# Antibody Fv swaps against PCu(A)C

The target is the copper chaperone PCu(A)C from Methylobacterium.

Target sequence: MRTVTLALLATTLTFAAAPAALATELQATRPISIDLASFRGSAYYTETKDGYRVVATLATVNSGAEQPQVIRMVTTLNADQTVHLSVPGALGTDGRETTIAFSRRGNRVDVAAAE

Starting Fv, numbered sequentially along each chain: VH: QVQLVQSGAEVKKPGSSVKVSCKASGGTFSDYFFSWVRQAPGQGLEWMGGIDPYDGVTNYAQKFQGRVTITADESTSTAYMELSSLRSEDTAVYYCARERLVLPPPSLGFGVWGQGTLVTVSS VL: AIRMTQSPSSVSASVGDRVTITCRASQGIIIFFAWYQQKPGRAPKLLISTVSYLQSGVPSRFSGGGSGRGFTLTISSLQLEDFATYYCQQLLPLSSTFGQGTKVEIK

Nothing here is measured; every structure and every effect on binding is predicted.

## Around the target's arginines

Next to the starting design, the mutant with heavy-chain Y54F/D55Y and light-chain T50L is predicted to bind worse. Its placement is uncertain, so its contacts are unknown. Heavy-chain D55 normally hydrogen-bonds to target T46 and forms a salt bridge with target R53, making the lost charge a plausible cost.

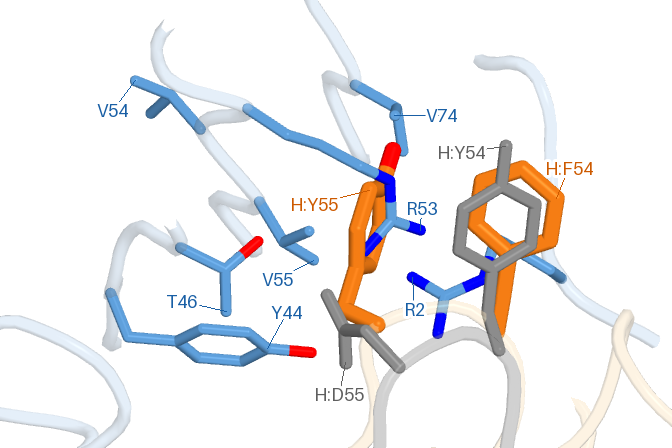
Heavy-chain Y54F/D55Y overlaid on the earlier pose near target T46 and R53, with old side chains gray, new ones orange and target residues blue. Throughout, dashed lines are the polar contacts of just the one model drawn; some don't hold up in repeat predictions, and the text doesn't count them.

If you make light-chain I31D/F32W, predicted binding goes down, again without a reliable pose. Originally, I31 rests against target R40 and P68, and F32 against target A59 and V70. Charge or extra bulk may suit this largely nonpolar patch poorly.

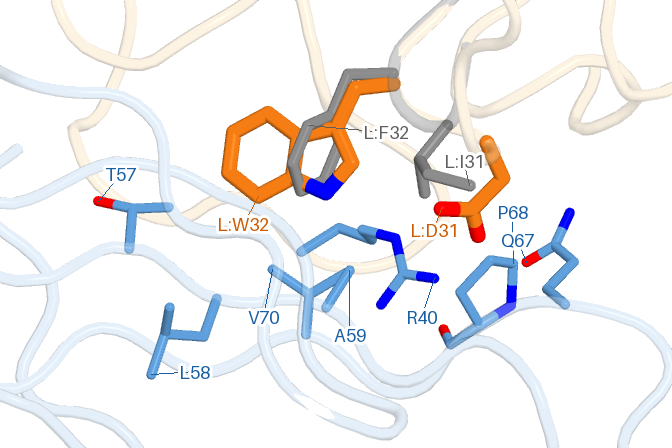
Light-chain I31D/F32W overlaid on the earlier pose near target R40, A59, P68 and V70.

Heavy-chain R100P/V102T has a predicted consequence for complex formation: a gain. Neither old residue holds a steady contact, whereas the P100 backbone hydrogen-bonds to target R72 and T102 grazes it. Heavy-chain L103 also settles against that arginine. Proline may stiffen the loop, and removing a positive charge may ease its approach. This mutant replaces the start as the working design.

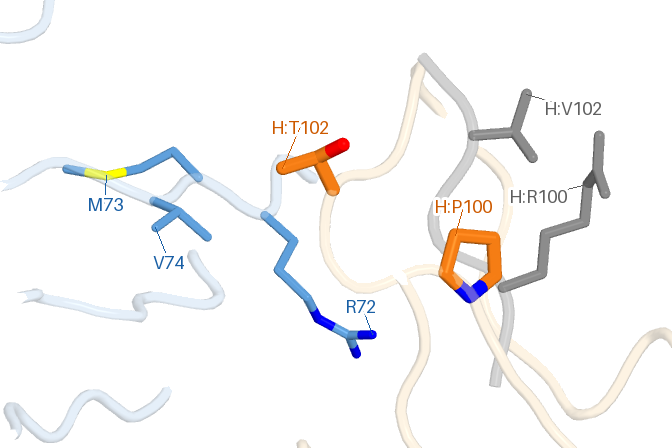
Heavy-chain R100P/V102T near target R72, M73 and V74, with the old binder overlaid on the new pose.

Computed for heavy-chain L103M/L108N with light-chain L92S: much weaker binding. M103 spreads across target V70, I71 and R72, but N108 gives up target V70, and S92 trades packing on target G41 for a faint touch on target S42. Replacing two leucines with polar residues probably sacrifices useful hydrophobic contact.

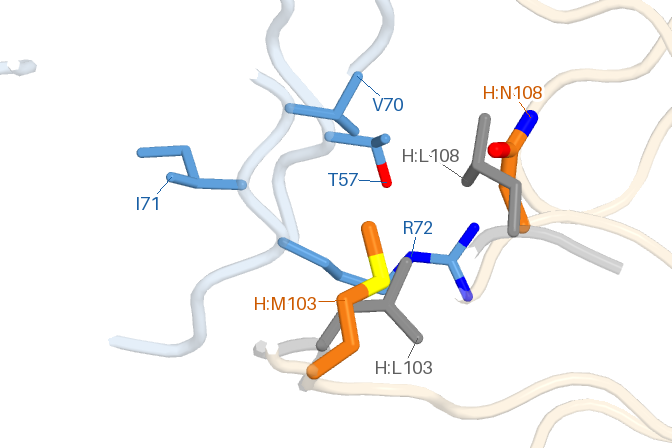
Heavy-chain L103M/L108N beside target V70, I71 and R72.

Next to the working design, heavy-chain Y54I with light-chain I30S/F32W is predicted to bind worse. I54 still meets target R53. S30 only skims target R40, where isoleucine covered both R40 and V61, and W32 leaves target R40 while reaching T57 and L58. Thinner packing around that arginine may contribute.

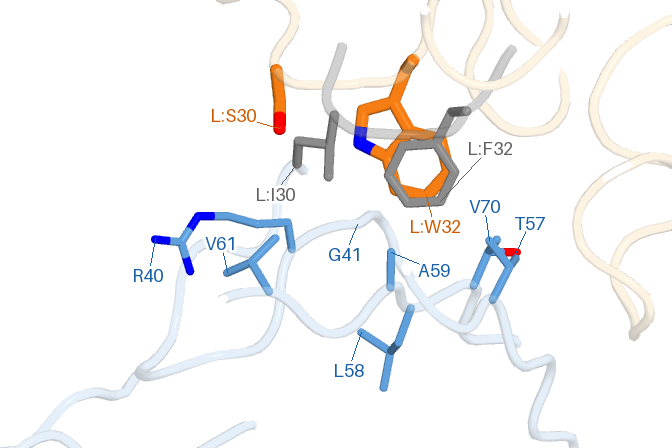
Light-chain I30S/F32W among target R40, T57, A59 and V61.

## The target's Q67 to V74 stretch

If you make light-chain Y53W, predicted binding stays about the same. The hydrogen bond to target Q67 disappears and tryptophan finds no lasting partner, while heavy-chain T102 picks up target V74. The exposed bond may be worth little, or the new contact may offset it. The working design keeps tyrosine.

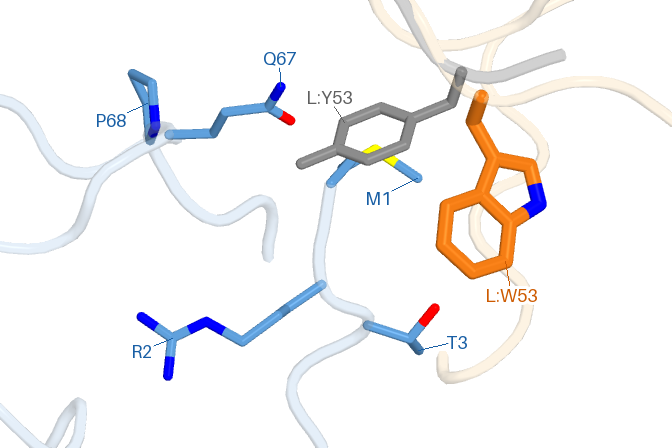
Light-chain Y53W near target Q67 and P68.

For heavy-chain Y54S/P105I, the modelled effect on complex formation is a loss. S54 replaces ring packing against target R53 with a hydrogen bond, and I105, like proline, only brushes the area around target V70. The cost may lie partly elsewhere, since heavy-chain L103 leaves target R72 and light-chain Y53 loses its bond to target Q67.

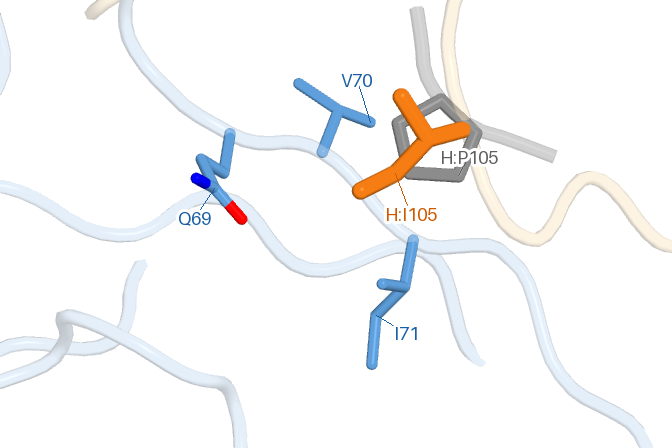
Heavy-chain P105I beside target Q69, V70 and I71.

Computed for heavy-chain L103G: tighter binding. Side-chain packing against target R72 gives way to a hydrogen bond between the two backbones. That arginine lies in a strand, and flexible glycine may let the loop approach its main chain. The swap is carried forward, although heavy-chain F33 and L108 lose contact with target R72 and V70, respectively.

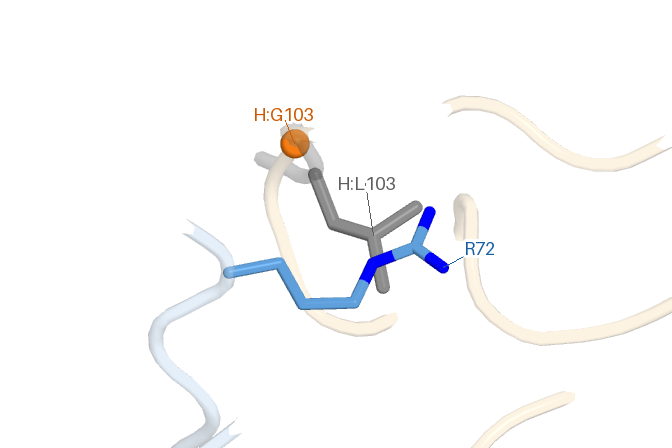
Heavy-chain L103G beside target R72.

## The strands around target Y44 and T57

Next to the working design, heavy-chain L101V with light-chain I30V/P93L is predicted to bind better. Where proline meets only target T57, L93 also covers target P31, S42, A43 and Y44. V101 loosens its hold on target V74, and V30 keeps target R40 but drops V61. Leucine's reach is the likeliest benefit, though it is not tested alone. All three swaps join the working design.

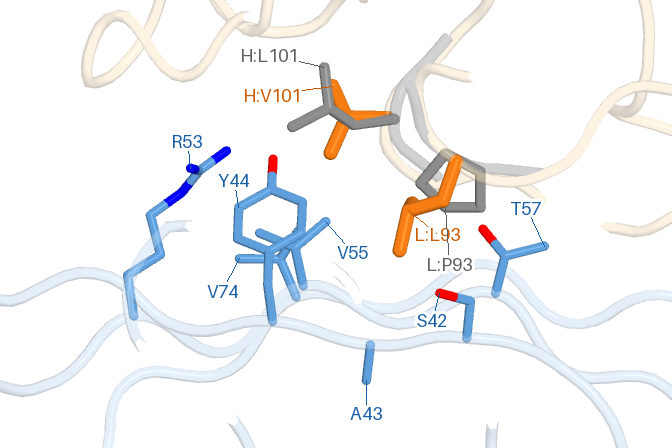
Light-chain P93L and heavy-chain L101V with target S42, Y44, T57 and V74.

If you make heavy-chain S30T with light-chain L93P, expected binding goes down. Heavy-chain position 30 has no stable contact with either residue, while the restored proline retreats to target T57 alone. This supports the idea that leucine fills useful space over the strands.

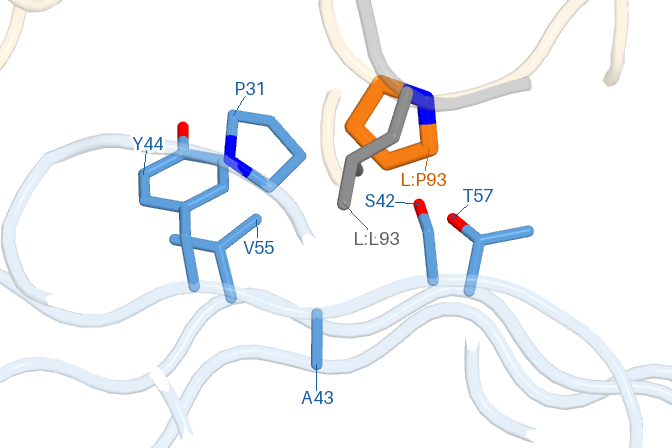
Light-chain L93P facing target P31, S42, A43, Y44 and T57.

Light-chain F32A brings a predicted loss in complex formation. The phenyl ring lies across target R40, G41, T57, L58 and A59, whereas alanine just reaches target V70. The target's small glycine and alanine probably leave a shallow surface that a flat ring covers well.

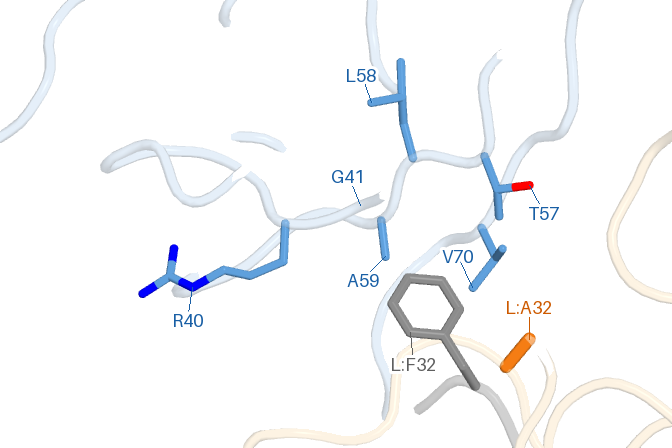
Light-chain F32A with target R40, G41, T57, A59 and V70.

Computed for heavy-chain Y54F: essentially unaltered binding. Either ring leans on target R53, so the hydroxyl appears dispensable, and tyrosine stays. This also points to heavy-chain D55Y or light-chain T50L as the likelier problem in the first mutant.

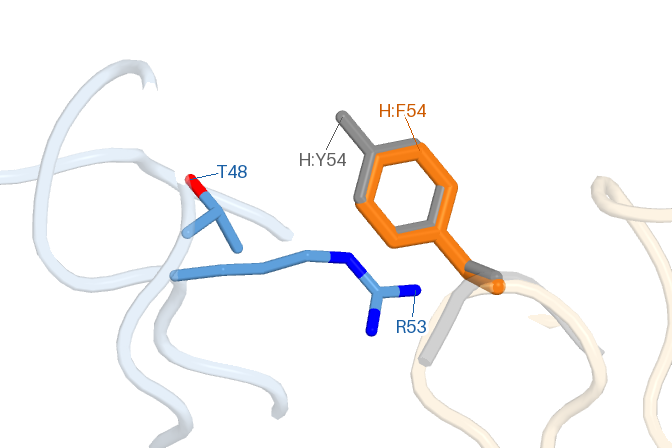
Heavy-chain Y54F near target T48 and R53.

Next to the working design, the heavy-chain V57W mutant is predicted to bind worse. Tryptophan keeps valine's contacts with target T29 and Y44, adds target P31 and T46, and hydrogen-bonds to the T29 backbone. However, heavy-chain D52 loses its hydrogen bond to target Y44. The larger ring may disturb its neighbors more than its own contacts repay.

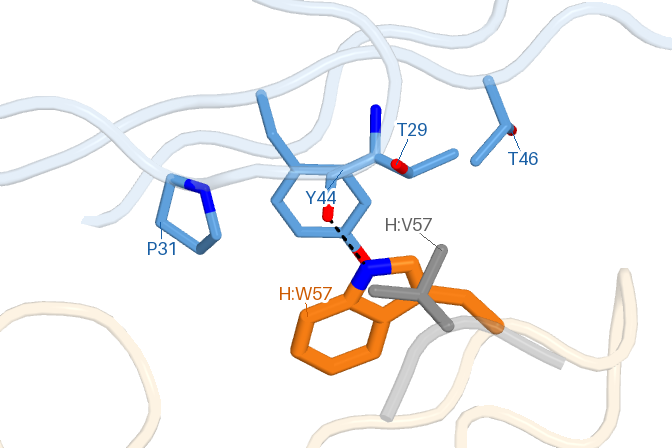
Heavy-chain V57W among target T29, P31, Y44 and T46.

## CDR-H3 and the light-chain loops

If you make heavy-chain F33V/G109D with light-chain F32L, predicted binding drops sharply. V33 loses the ring's contact with target V55, and D109 adds a charge with no steady target partner. L32 meets only target V70, abandoning the patch around target G41 and A59. Losing both rings may explain much of this, but the swaps cannot be separated.

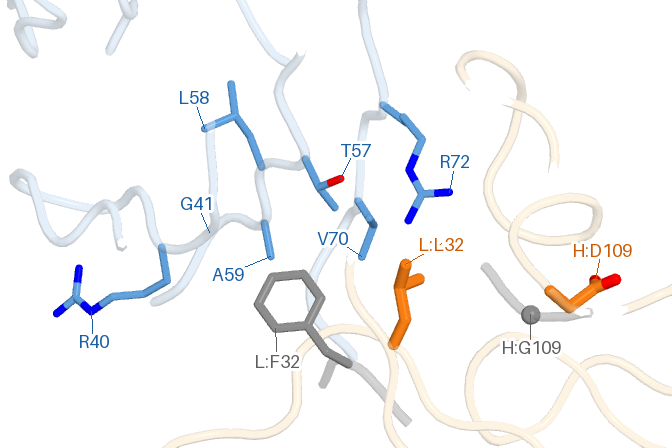
Light-chain F32L and heavy-chain G109D with target G41, A59, V70 and R72.

For heavy-chain T102V with light-chain Y53H/L93P, the computed consequence for complex formation is a loss. V102 retains threonine's packing along target R72, M73 and V74. H53 lets go of target Q67 and P68, including a hydrogen bond to the P68 backbone, and P93 again reaches only target T57. The light-chain swaps are thus the more likely causes.

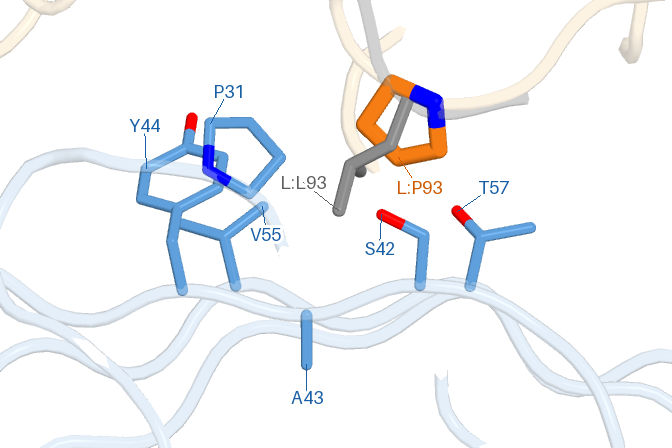
Light-chain L93P near target P31, Y44, V55 and T57.

Computed for heavy-chain G109R: weaker binding. Neither residue steadily touches the target, so direct contacts do not explain the result. Heavy-chain T102 slips off target R72 and light-chain F32 off target R40 and L58, which suggests an indirect change in loop shape.

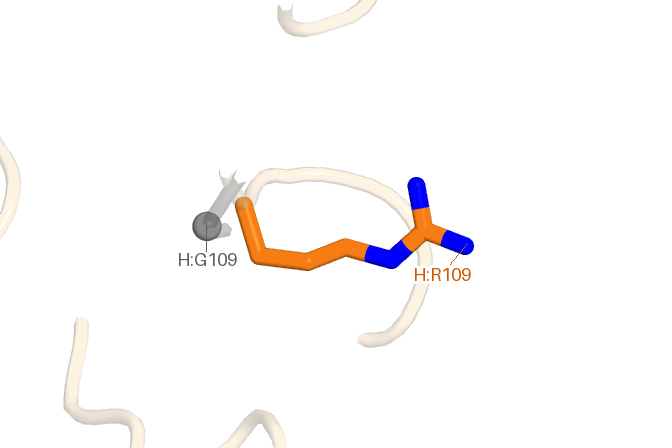
Heavy-chain G109R, with no target residue close enough to draw.

## The whole interface

The best design carries heavy-chain R100P/L101V/V102T/L103G and light-chain I30V/P93L. It is predicted to bind far better than the start, with a confidently modelled interface.

Final sequence: VH: QVQLVQSGAEVKKPGSSVKVSCKASGGTFSDYFFSWVRQAPGQGLEWMGGIDPYDGVTNYAQKFQGRVTITADESTSTAYMELSSLRSEDTAVYYCAREPVTGPPPSLGFGVWGQGTLVTVSS VL: AIRMTQSPSSVSASVGDRVTITCRASQGIVIFFAWYQQKPGRAPKLLISTVSYLQSGVPSRFSGGGSGRGFTLTISSLQLEDFATYYCQQLLLLSSTFGQGTKVEIK

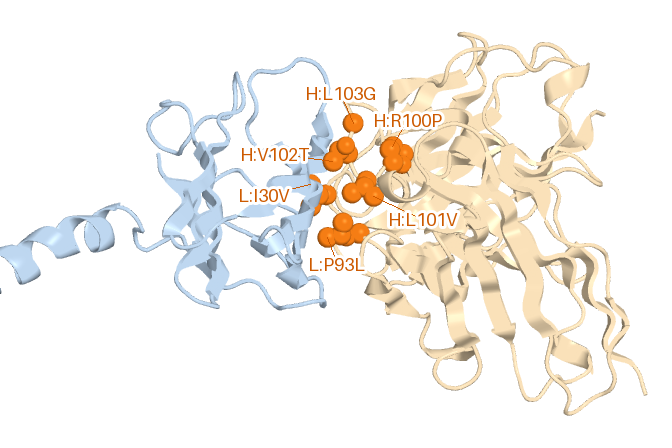
The final complex, with the target pale blue, the binder pale orange and side chains that differ from the start as orange spheres.

The predictions favor acidic heavy-chain partners for the target's arginines: D52 and D55 for target R53, and E99 for target R72. The aspartates also hydrogen-bond to target Y44 and T46. Nearby, heavy-chain position 54 accepts tyrosine or phenylalanine, position 57 prefers compact valine to tryptophan, and F33 covers target V55. In CDR-H3, they favor P100 together with T102 along the target's R72 strand, and glycine over leucine at 103, although its backbone bond is not among the final contacts.

On the light chain, they favor hydrophobic coverage: phenylalanine at 32 over target G41 and A59, and leucine at 93 between target P31, Y44 and T57, probably supported by light-chain L92. They disfavor shrinking those side chains or placing a charged residue at heavy-chain 109. Extra bulk also calls for caution, because a side chain can touch more of the target and still weaken predicted binding.